User: A glutamate in a target loop, flanked by a glycine and an aspartate, marks this site on an FHA domain-containing protein from Triticum urartu. The binder is a nanobody, and both chains are numbered sequentially.

Target: MSGMNAGMGSARGDQLDAGFAKLQGEDFQYIMQSYEIIVGRNSKKGNVDLDLSAVGGDRDVSRRHARIFYDFQHRSFALEVLGQHGCYVQRVLHRPGDDPVKLKSQDLIQIGQTQFYFLLPARPIFASFAGEETP

Starting nanobody: DVQLQASGGGSVQAGGSLRLSCVASQNLSSNVFLGWYRQVPGSQRERVALIFGDTIEYAGSVEGRFTISRDNAKNSIYLQMNNLKPEDSAVYYCRAGGFDDYWGQGTQVTVSS

This is the structural model for those sequences.
């Protein structure tokens, strides 16, 4: 069994050519190749995985604004709001302290002035993560 | 796997019109990103028109002259190009984006003065 490279199992430094999910904005795309990313803006204090200042404006965007992660307990991606100005998911505002928002493919996310769609592959990579060997 | 077939290019005189078509092998409803791009030799491909979710955007150089549209029943994207100028001459490519990005093969537009 090829456990280390079976889709979701490469959190320990291995990278897959195909991503777990994709964030598609008007002028950018970001491929998630890990189970968790931080979205925000880079600063002197550190960098984030998706730097919204690099792809648009950073007005109303915190350094660490949102955490997009795979929730293994609930078997879905989710978005945790970290930034004080919140995040819109499907045009509904969510604030820090709210429970993480479950994400579905084609959910529209807005942070500050930047909008992007959360996208999943048509065939989930996670089928091979559970140790199943499927042709 | 989505295949895109672009057509409708050709030669026209300045001031003329053309309508480009891009037919997909599959339904496009899951594609949040549909667009037309163009490229002249030696230059980067530039975006001309974009449907992004429920919004439409155009490059400034074509706004008011070009119209992008879609027909879901025919799995098609169109670009109506009016008042064509010589600087519009290029190979035009359609793009459909969801998790995977797909590109058409291109169709040549040549506008003579």
């Amino acid at each position: 069994m090829s456990g280390m490279n079976a889709g979701m199992g490469s959190a320990r430094g291995d990278q897959l050519d195909a991503g777990f999910a994709k964030l598609q904005g008007e002028d950018f795309q970001y491929i998630m190749q890990s189970y968790e990313i931080i979205v925000g803006r880079n600063s002197k204090k550190g960098n984030v995985d998706l730097d919204l200042s690099a792809v648009g404006g950073d007005r109303d965007v915190s350094r660490r604004h949102a955490r997009i992660f795979y929730d293994f307990q609930h078997r879905s991606f989710a978005l945790e709001v970290l930034g004080q100005h919140g995040c819109y998911v499907q045009r509904v505002l969510h604030r820090p302290g709210d429970d993480p928002v479950k994400l579905k493919s084609q959910d529209l996310i807005q942070i500050g002035q930047t909008q992007f769609y959360f996208l999943l592959p048509a065939r989930p990579i996670f089928a091979s993560f559970a140790g199943e060997e499927t042709p | 796997d989505v295949q895109l077939q672009a057509s409708g290019g050709g030669s026209v005189q300045a001031g003329g019109s053309l309508r480009l078509s891009c037919v997909a092998s599959q339904n496009l409803s899951s594609n949040v990103f549909l667009g037309w791009y163009r490229q002249v030799p030696g230059s980067q491909r530039e975006r001309v028109a974009l449907i992004f979710g429920d919004t439409i955007e155009y490059a400034g150089s074509v706004e008011g002259r070009f119209t992008i549209s879609r027909d879901n029943a025919k799995n098609s994207i169109y670009l109506q190009m009016n008042n064509l100028k010589p600087e519009d001459s290029a190979v035009y490519y359609c793009r459909a984006g969801g998790f995977d990005d797909y590109w058409g093969q291109g169709t040549q537009v040549t506008v003579s003065s």

How does it sit?

Advisor: All structures and binding changes here are a computational model's predictions rather than observations. That glutamate, target E26, faces the nanobody's CDR2 and framework R47, which also pairs with target D27. CDR1 lies against target Q24, Q106, Y117 and L119, while CDR3 covers A21, K22 and L119 to P121.

User: I'll name mutations by nanobody position, and you name the target residues they meet. What about V32I, L50R and E57S?

Advisor: V32 rests against Q106, Y117 and L119, while L50 and E57 both touch E26, the latter with a like charge. Predicted affinity is essentially unchanged, so the starting design stays. I32 adds Q24, S57 mostly withdraws, and R50 forms salt bridges with E26 and D27. However, the pose shifts, nanobody R47 loses its bonds there and D101 loses target K22, so gains and losses may cancel.

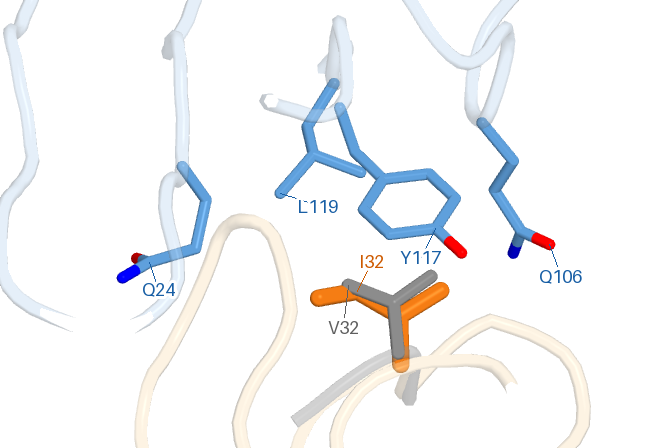
V32I beside target Q24, Q106, Y117 and L119, with the old side chain gray, the new one orange and the target blue. These views use one predicted model apiece and draw its polar contacts as dashes; the description keeps to bonds found in a majority of the models.

User: And S30G with F99Y?

Advisor: S30 only grazes Q106. F99 nestles among A21, K22, L119, L120 and P121, its backbone hydrogen-bonded to K22. This candidate ranks higher and becomes the best design so far. Y99 keeps those contacts, reaches A18 and hydrogen-bonds to the G19 backbone. The added hydroxyl plausibly helps, though G30, still peripheral, may contribute.

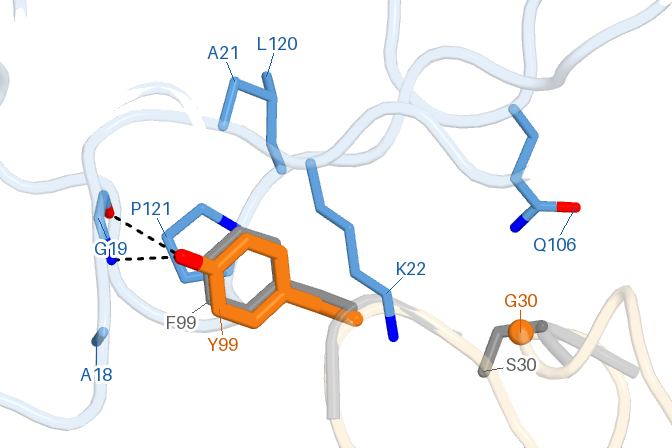
F99Y and S30G near target A18, G19, K22 and Q106.

User: Building on that, what do F33A and G98S do?

Advisor: F33 leans on Q24, and the G98 backbone hydrogen-bonds to K22. Predicted affinity falls sharply. No reliable binding arrangement emerges, so I can only infer that alanine leaves a gap or serine disturbs a loop suited to glycine.

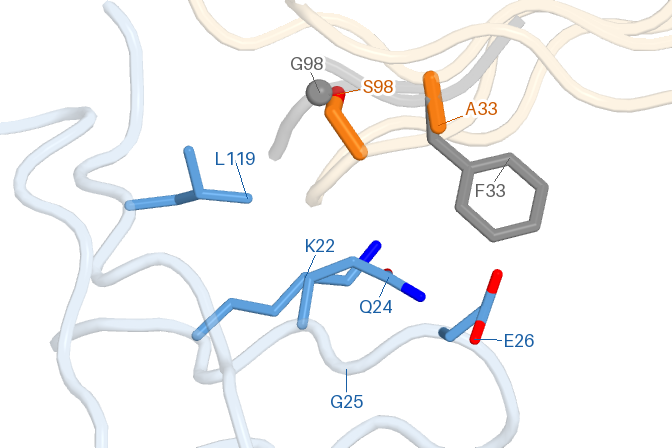
G98S and F33A overlaid on the earlier pose, near target K22, Q24 and E26.

User: How about S29L, F52Y and Y99Q?

Advisor: S29 brushes Q106, F52 spreads across Q24 to E26 and Y117, and Y99 fills the patch between K22 and P121. The candidate ranks far lower, and its placement is uncertain. Losing the ring at 99 is one possible cause among the three mutations.

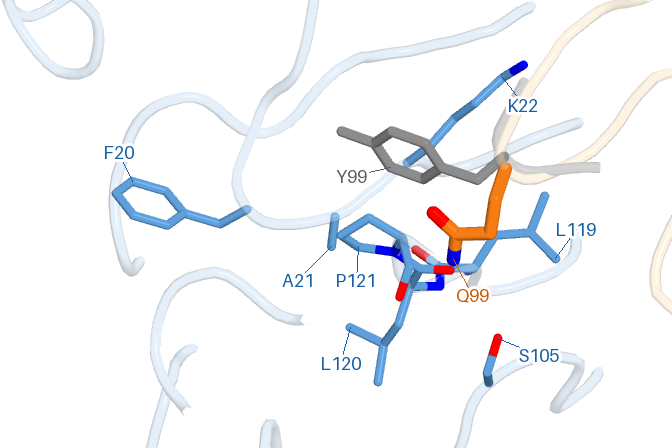
Y99Q overlaid on the earlier pose, near target A21, K22, L119 and P121.

User: What if F52Y comes with G30K and Y99L?

Advisor: G30 sits at the edge by Q106, with F52 and Y99 placed as before. These mutations are predicted to diminish binding greatly, leaving no dependable pose. Leucine is hydrophobic but may not replace a flat ring, although the other changes cloud that reading.

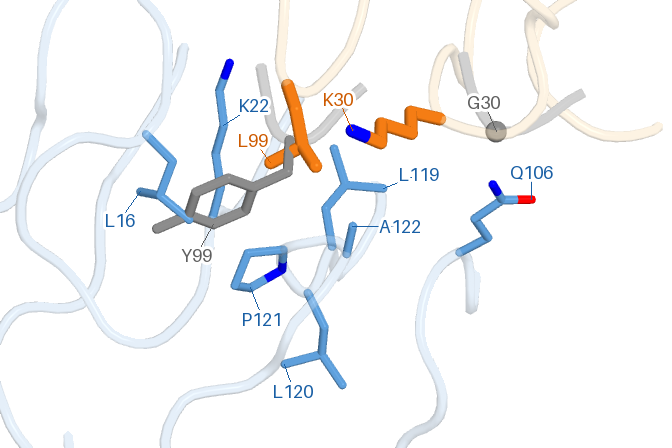
Y99L and G30K near target K22, Q106, L119 and P121.

User: What happens with S29R, L50R and G53S?

Advisor: S29 skims Q106, L50 contacts E26, and G53 just reaches Y117. Predicted affinity decreases. R50 pairs with E26 and S53 hydrogen-bonds to Y117, but nanobody R47 loses its E26 backbone bond and D27 salt bridge, and V32 leaves Q106. Arginine at 50 seems to compete with R47 instead of reinforcing it.

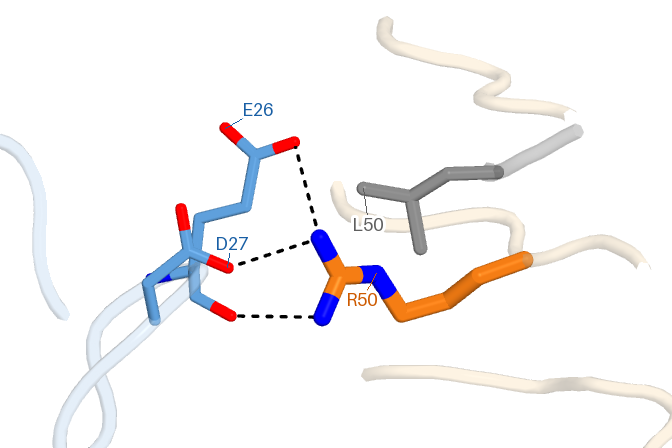
L50R beside target E26 and D27.

User: And L50K, F52Y and G98K?

Advisor: L50 and F52 both touch E26, while G98 bonds to K22. This one ranks lower. K50 pairs with E26 and D27, and Y52 bonds to the Q24 and E26 backbones. Yet R47 again loses its backbone bond, and K98 gives up the bond to K22, which may outweigh the gains.

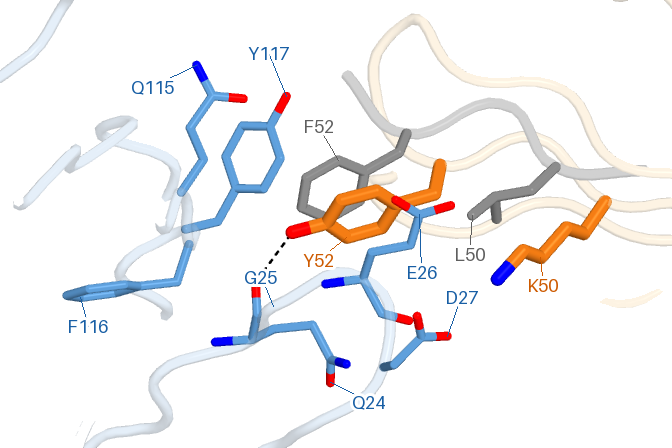
F52Y and L50K near target Q24, E26, D27 and Y117.

User: What do you expect from F52Y, Y99N and D101A?

Advisor: F52 covers Q24 to E26 and Y117. Y99 lies against K22, with which D101 forms a salt bridge. Predicted affinity drops steeply, with no trustworthy pose to inspect. Removing both the ring and the charge around K22 could loosen CDR3.

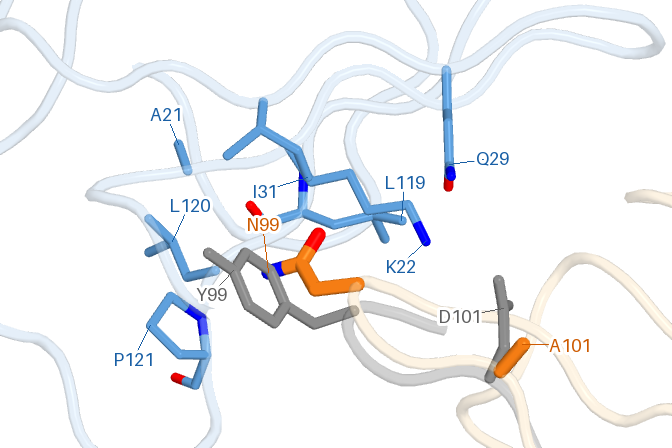
Y99N and D101A overlaid on the earlier pose, near target K22, L119 and P121.

User: How do L50V, Y99H and D101G compare?

Advisor: L50 touches E26, and Y99 and D101 both engage K22. The candidate ranks much lower, and the model cannot place it with confidence. Histidine's smaller, more polar ring may suit this largely nonpolar patch poorly, but its effect is not isolated.

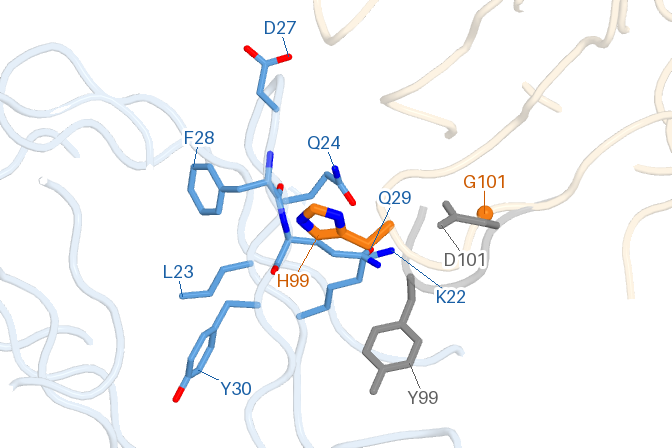
Y99H and D101G overlaid on the earlier pose, near target K22, Q24 and Q29.

User: What about D54N, G98A and Y99I?

Advisor: D54 has a salt bridge to R91, and the backbones of G98 and Y99 bond to K22. The combination is predicted to diminish binding. Both backbone bonds survive in a shifted pose, but neutral N54 loses the salt bridge and I99 no longer reaches A18, G19 or A21. Either loss could matter.

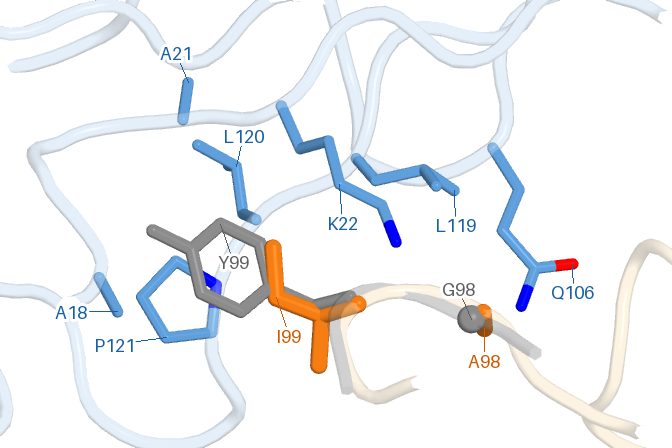
Y99I and G98A near target A18, A21, K22 and L119.

User: And F52I with Y99W?

Advisor: F52 lays its ring on Q24 to E26 and Y117, while Y99 spans from G19 to P121. Predicted affinity decreases greatly, and the pose is unresolved. Tryptophan might be too bulky, or branched isoleucine might fit poorly beside E26.

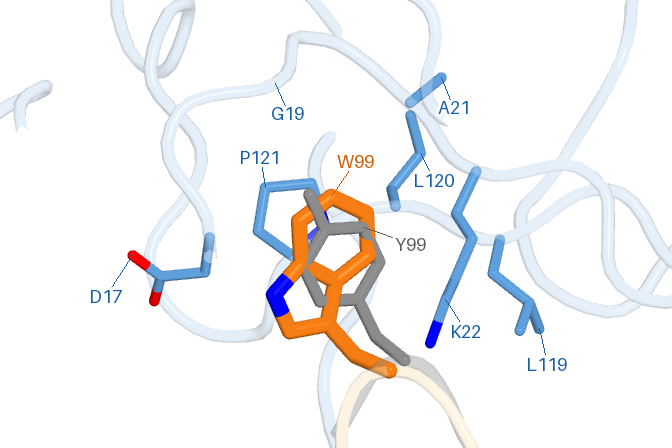
Y99W near target G19, A21, K22 and P121.

User: What follows from E57K, G97Q and D100F?

Advisor: E57 holds a negative charge close to E26, and neither G97 nor D100 steadily contacts the target. Predicted affinity rises sharply, making this the best design so far. K57 forms a salt bridge with E26, while Q97 and F100 only graze Q24 and K22. Nanobody S29 gains a backbone bond to Q106 and F33 reaches G25 and Y117, though F52 loses some coverage and R47 its backbone bond. Turning repulsion into attraction is the likeliest explanation, but the mutations came together.

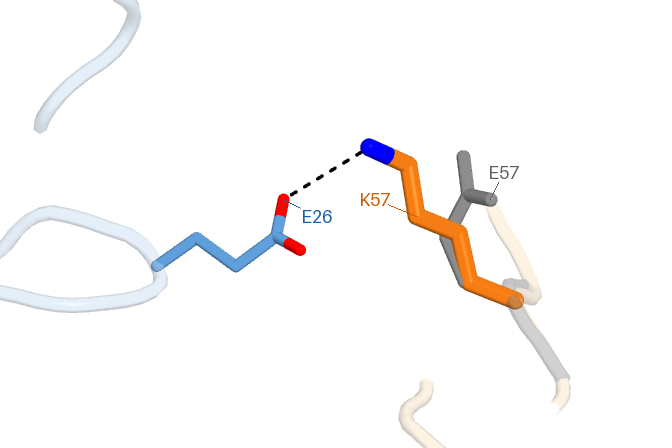
E57K beside target E26, with the old binder overlaid on the new pose.

User: From there, what about N31Q, F33M and F52N?

Advisor: N31 has no lasting contact, F33 covers Q24 to E26 and Y117, and F52 now rests only on Y117. Predicted affinity increases, and this becomes the best design so far. In a shifted pose, N52 hydrogen-bonds to E26 and Y117, M33 keeps Q24 and E26, Q31 brushes Q106, and R47 regains its backbone bond. A small amide plausibly suits these polar partners.

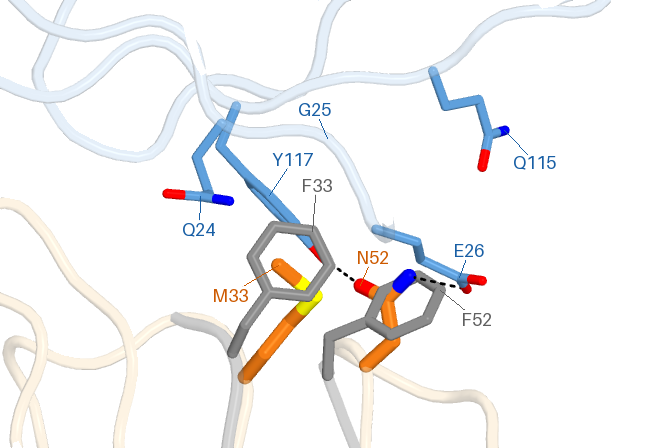
F33M and F52N near target Q24, E26 and Y117.

User: How do Q31T and N52Y fare?

Advisor: Q31 is marginal at Q106, whereas N52 bonds to E26 and Y117. The candidate ranks lower. T31 remains marginal, and the pose moves as Y52 lies across G25, E26 and Y117 and bonds to the Q115 backbone. That apparently does not replace asparagine's hydrogen bonds.

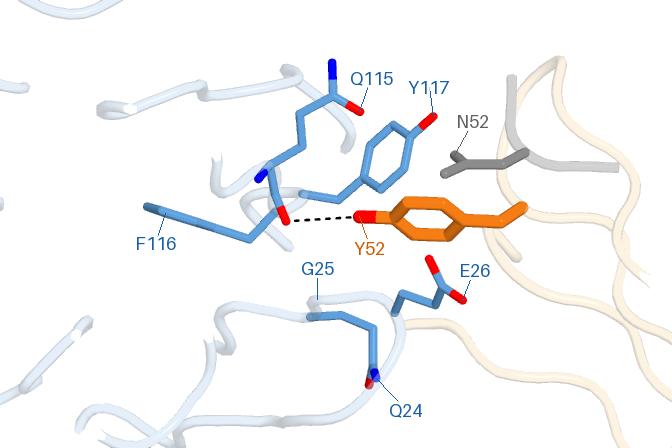
N52Y near target G25, E26, Q115 and Y117.

User: What about N52R, Y99M and F100T?

Advisor: N52 links E26 and Y117, Y99 bonds to G19 and K22, and F100 grazes L16. Predicted affinity falls. The pose shifts, R52 pairs with E26 and nanobody D101 with K22, but T100 makes no steady contact. M99 keeps the nonpolar contacts while losing tyrosine's hydrogen bonds, which may offset the new salt bridges.

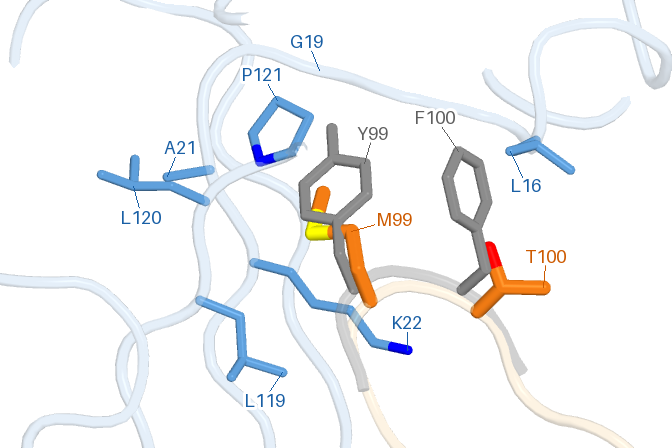
Y99M and F100T near target L16, G19, K22 and P121.

User: And M33N with G98W?

Advisor: M33 sits against Q24 and E26, and G98 bonds to K22. The pair is predicted to diminish binding severely, with no credible pose. Asparagine may cover too little at 33, or tryptophan may crowd position 98.

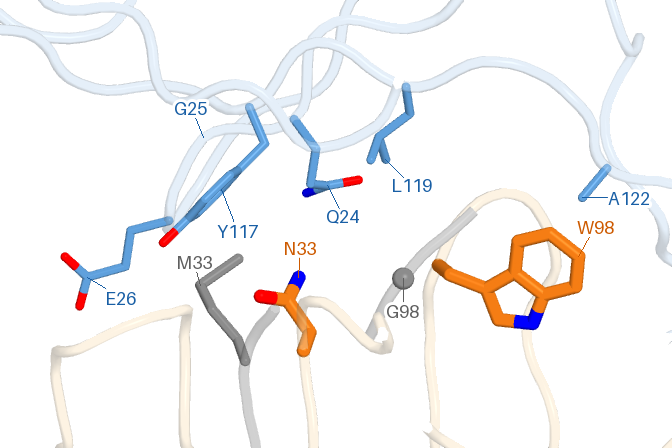
G98W and M33N near target Q24, E26, Y117 and L119.

User: What do V32H, N52I and F100M do?

Advisor: V32 contacts Q106, Y117 and L119, N52 bonds to E26 and Y117, and F100 skims L16. This candidate ranks far lower. H32 gains a backbone bond to Y117 and M100 settles against L16, but I52 cannot make asparagine's hydrogen bonds. The pose shifts, and nanobody S29, G98 and Y99 lose their bonds to Q106, K22 and G19, suggesting a poorer fit across the site.

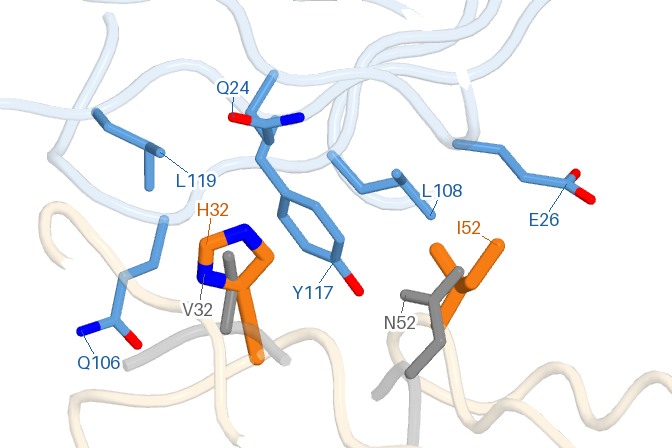
V32H and N52I near target E26, Q106, Y117 and L119.

User: How about L50I, Y99F and F100S?

Advisor: L50 touches E26, Y99 bonds to G19 and K22, and F100 brushes L16. Predicted affinity holds about level, so the mutations are not kept. F99 retains the ring contacts and K22 bond but loses G19. The pose shifts, I50 recedes, S100 has no steady contact and N52 lets go of E26. The contacts do not explain why these losses cost so little, though the ring appears more important than its hydroxyl.

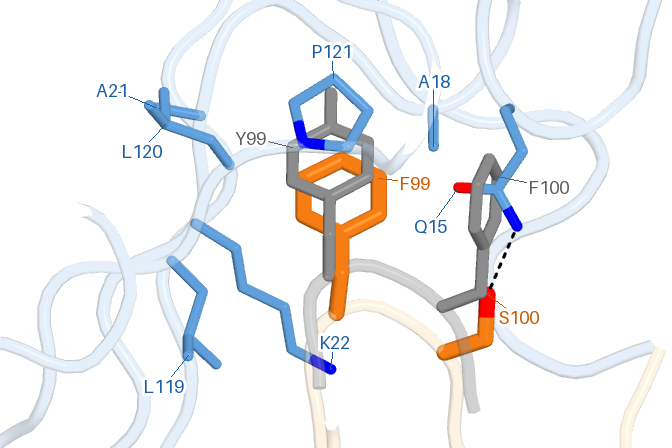
Y99F and F100S near target A21, K22, L119 and P121.

User: Which design comes out best overall, and what does this target want?

Advisor: It is the design carrying S30G, N31Q, F33M, F52N, E57K, G97Q, F99Y and D100F. It ranks far higher than the start, with a confidently predicted interface.

Final nanobody: DVQLQASGGGSVQAGGSLRLSCVASQNLSGQVMLGWYRQVPGSQRERVALINGDTIKYAGSVEGRFTISRDNAKNSIYLQMNNLKPEDSAVYYCRAQGYFDYWGQGTQVTVSS

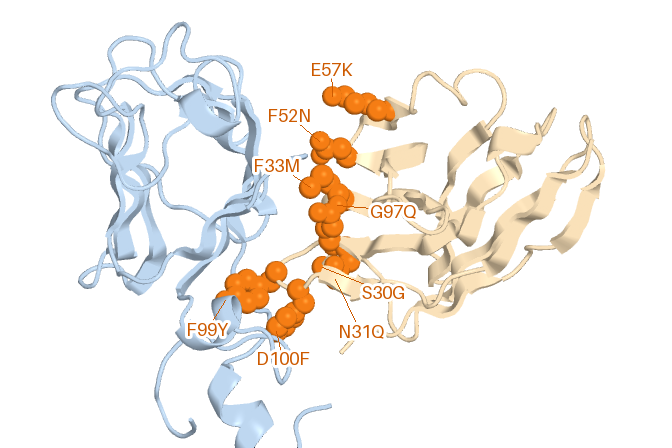
The final complex, with the target pale blue, the binder pale orange and the mutated side chains as orange spheres.

Around target E26 and D27, the predictions favor positive charge from nanobody R47 and K57, with an uncharged side chain such as leucine at 50. They favor a small hydrogen-bonding amide at 52, between target E26 and Y117, a compact hydrophobic residue at 32 against Q106, Y117 and L119, and methionine or phenylalanine at 33 over Q24.

At target K22, they favor backbone hydrogen bonds from glycine at 98 and from tyrosine or phenylalanine at 99, whose ring covers A21 and L119 to P121. Every other residue tried at 98 or 99 appears only in lower-ranked candidates.

Since mutations always came in groups, each preference is an inference. On that basis, the predictions argue against an acid at 57, small side chains at 33, isoleucine at 52, and new salt bridges that merely displace those of R47.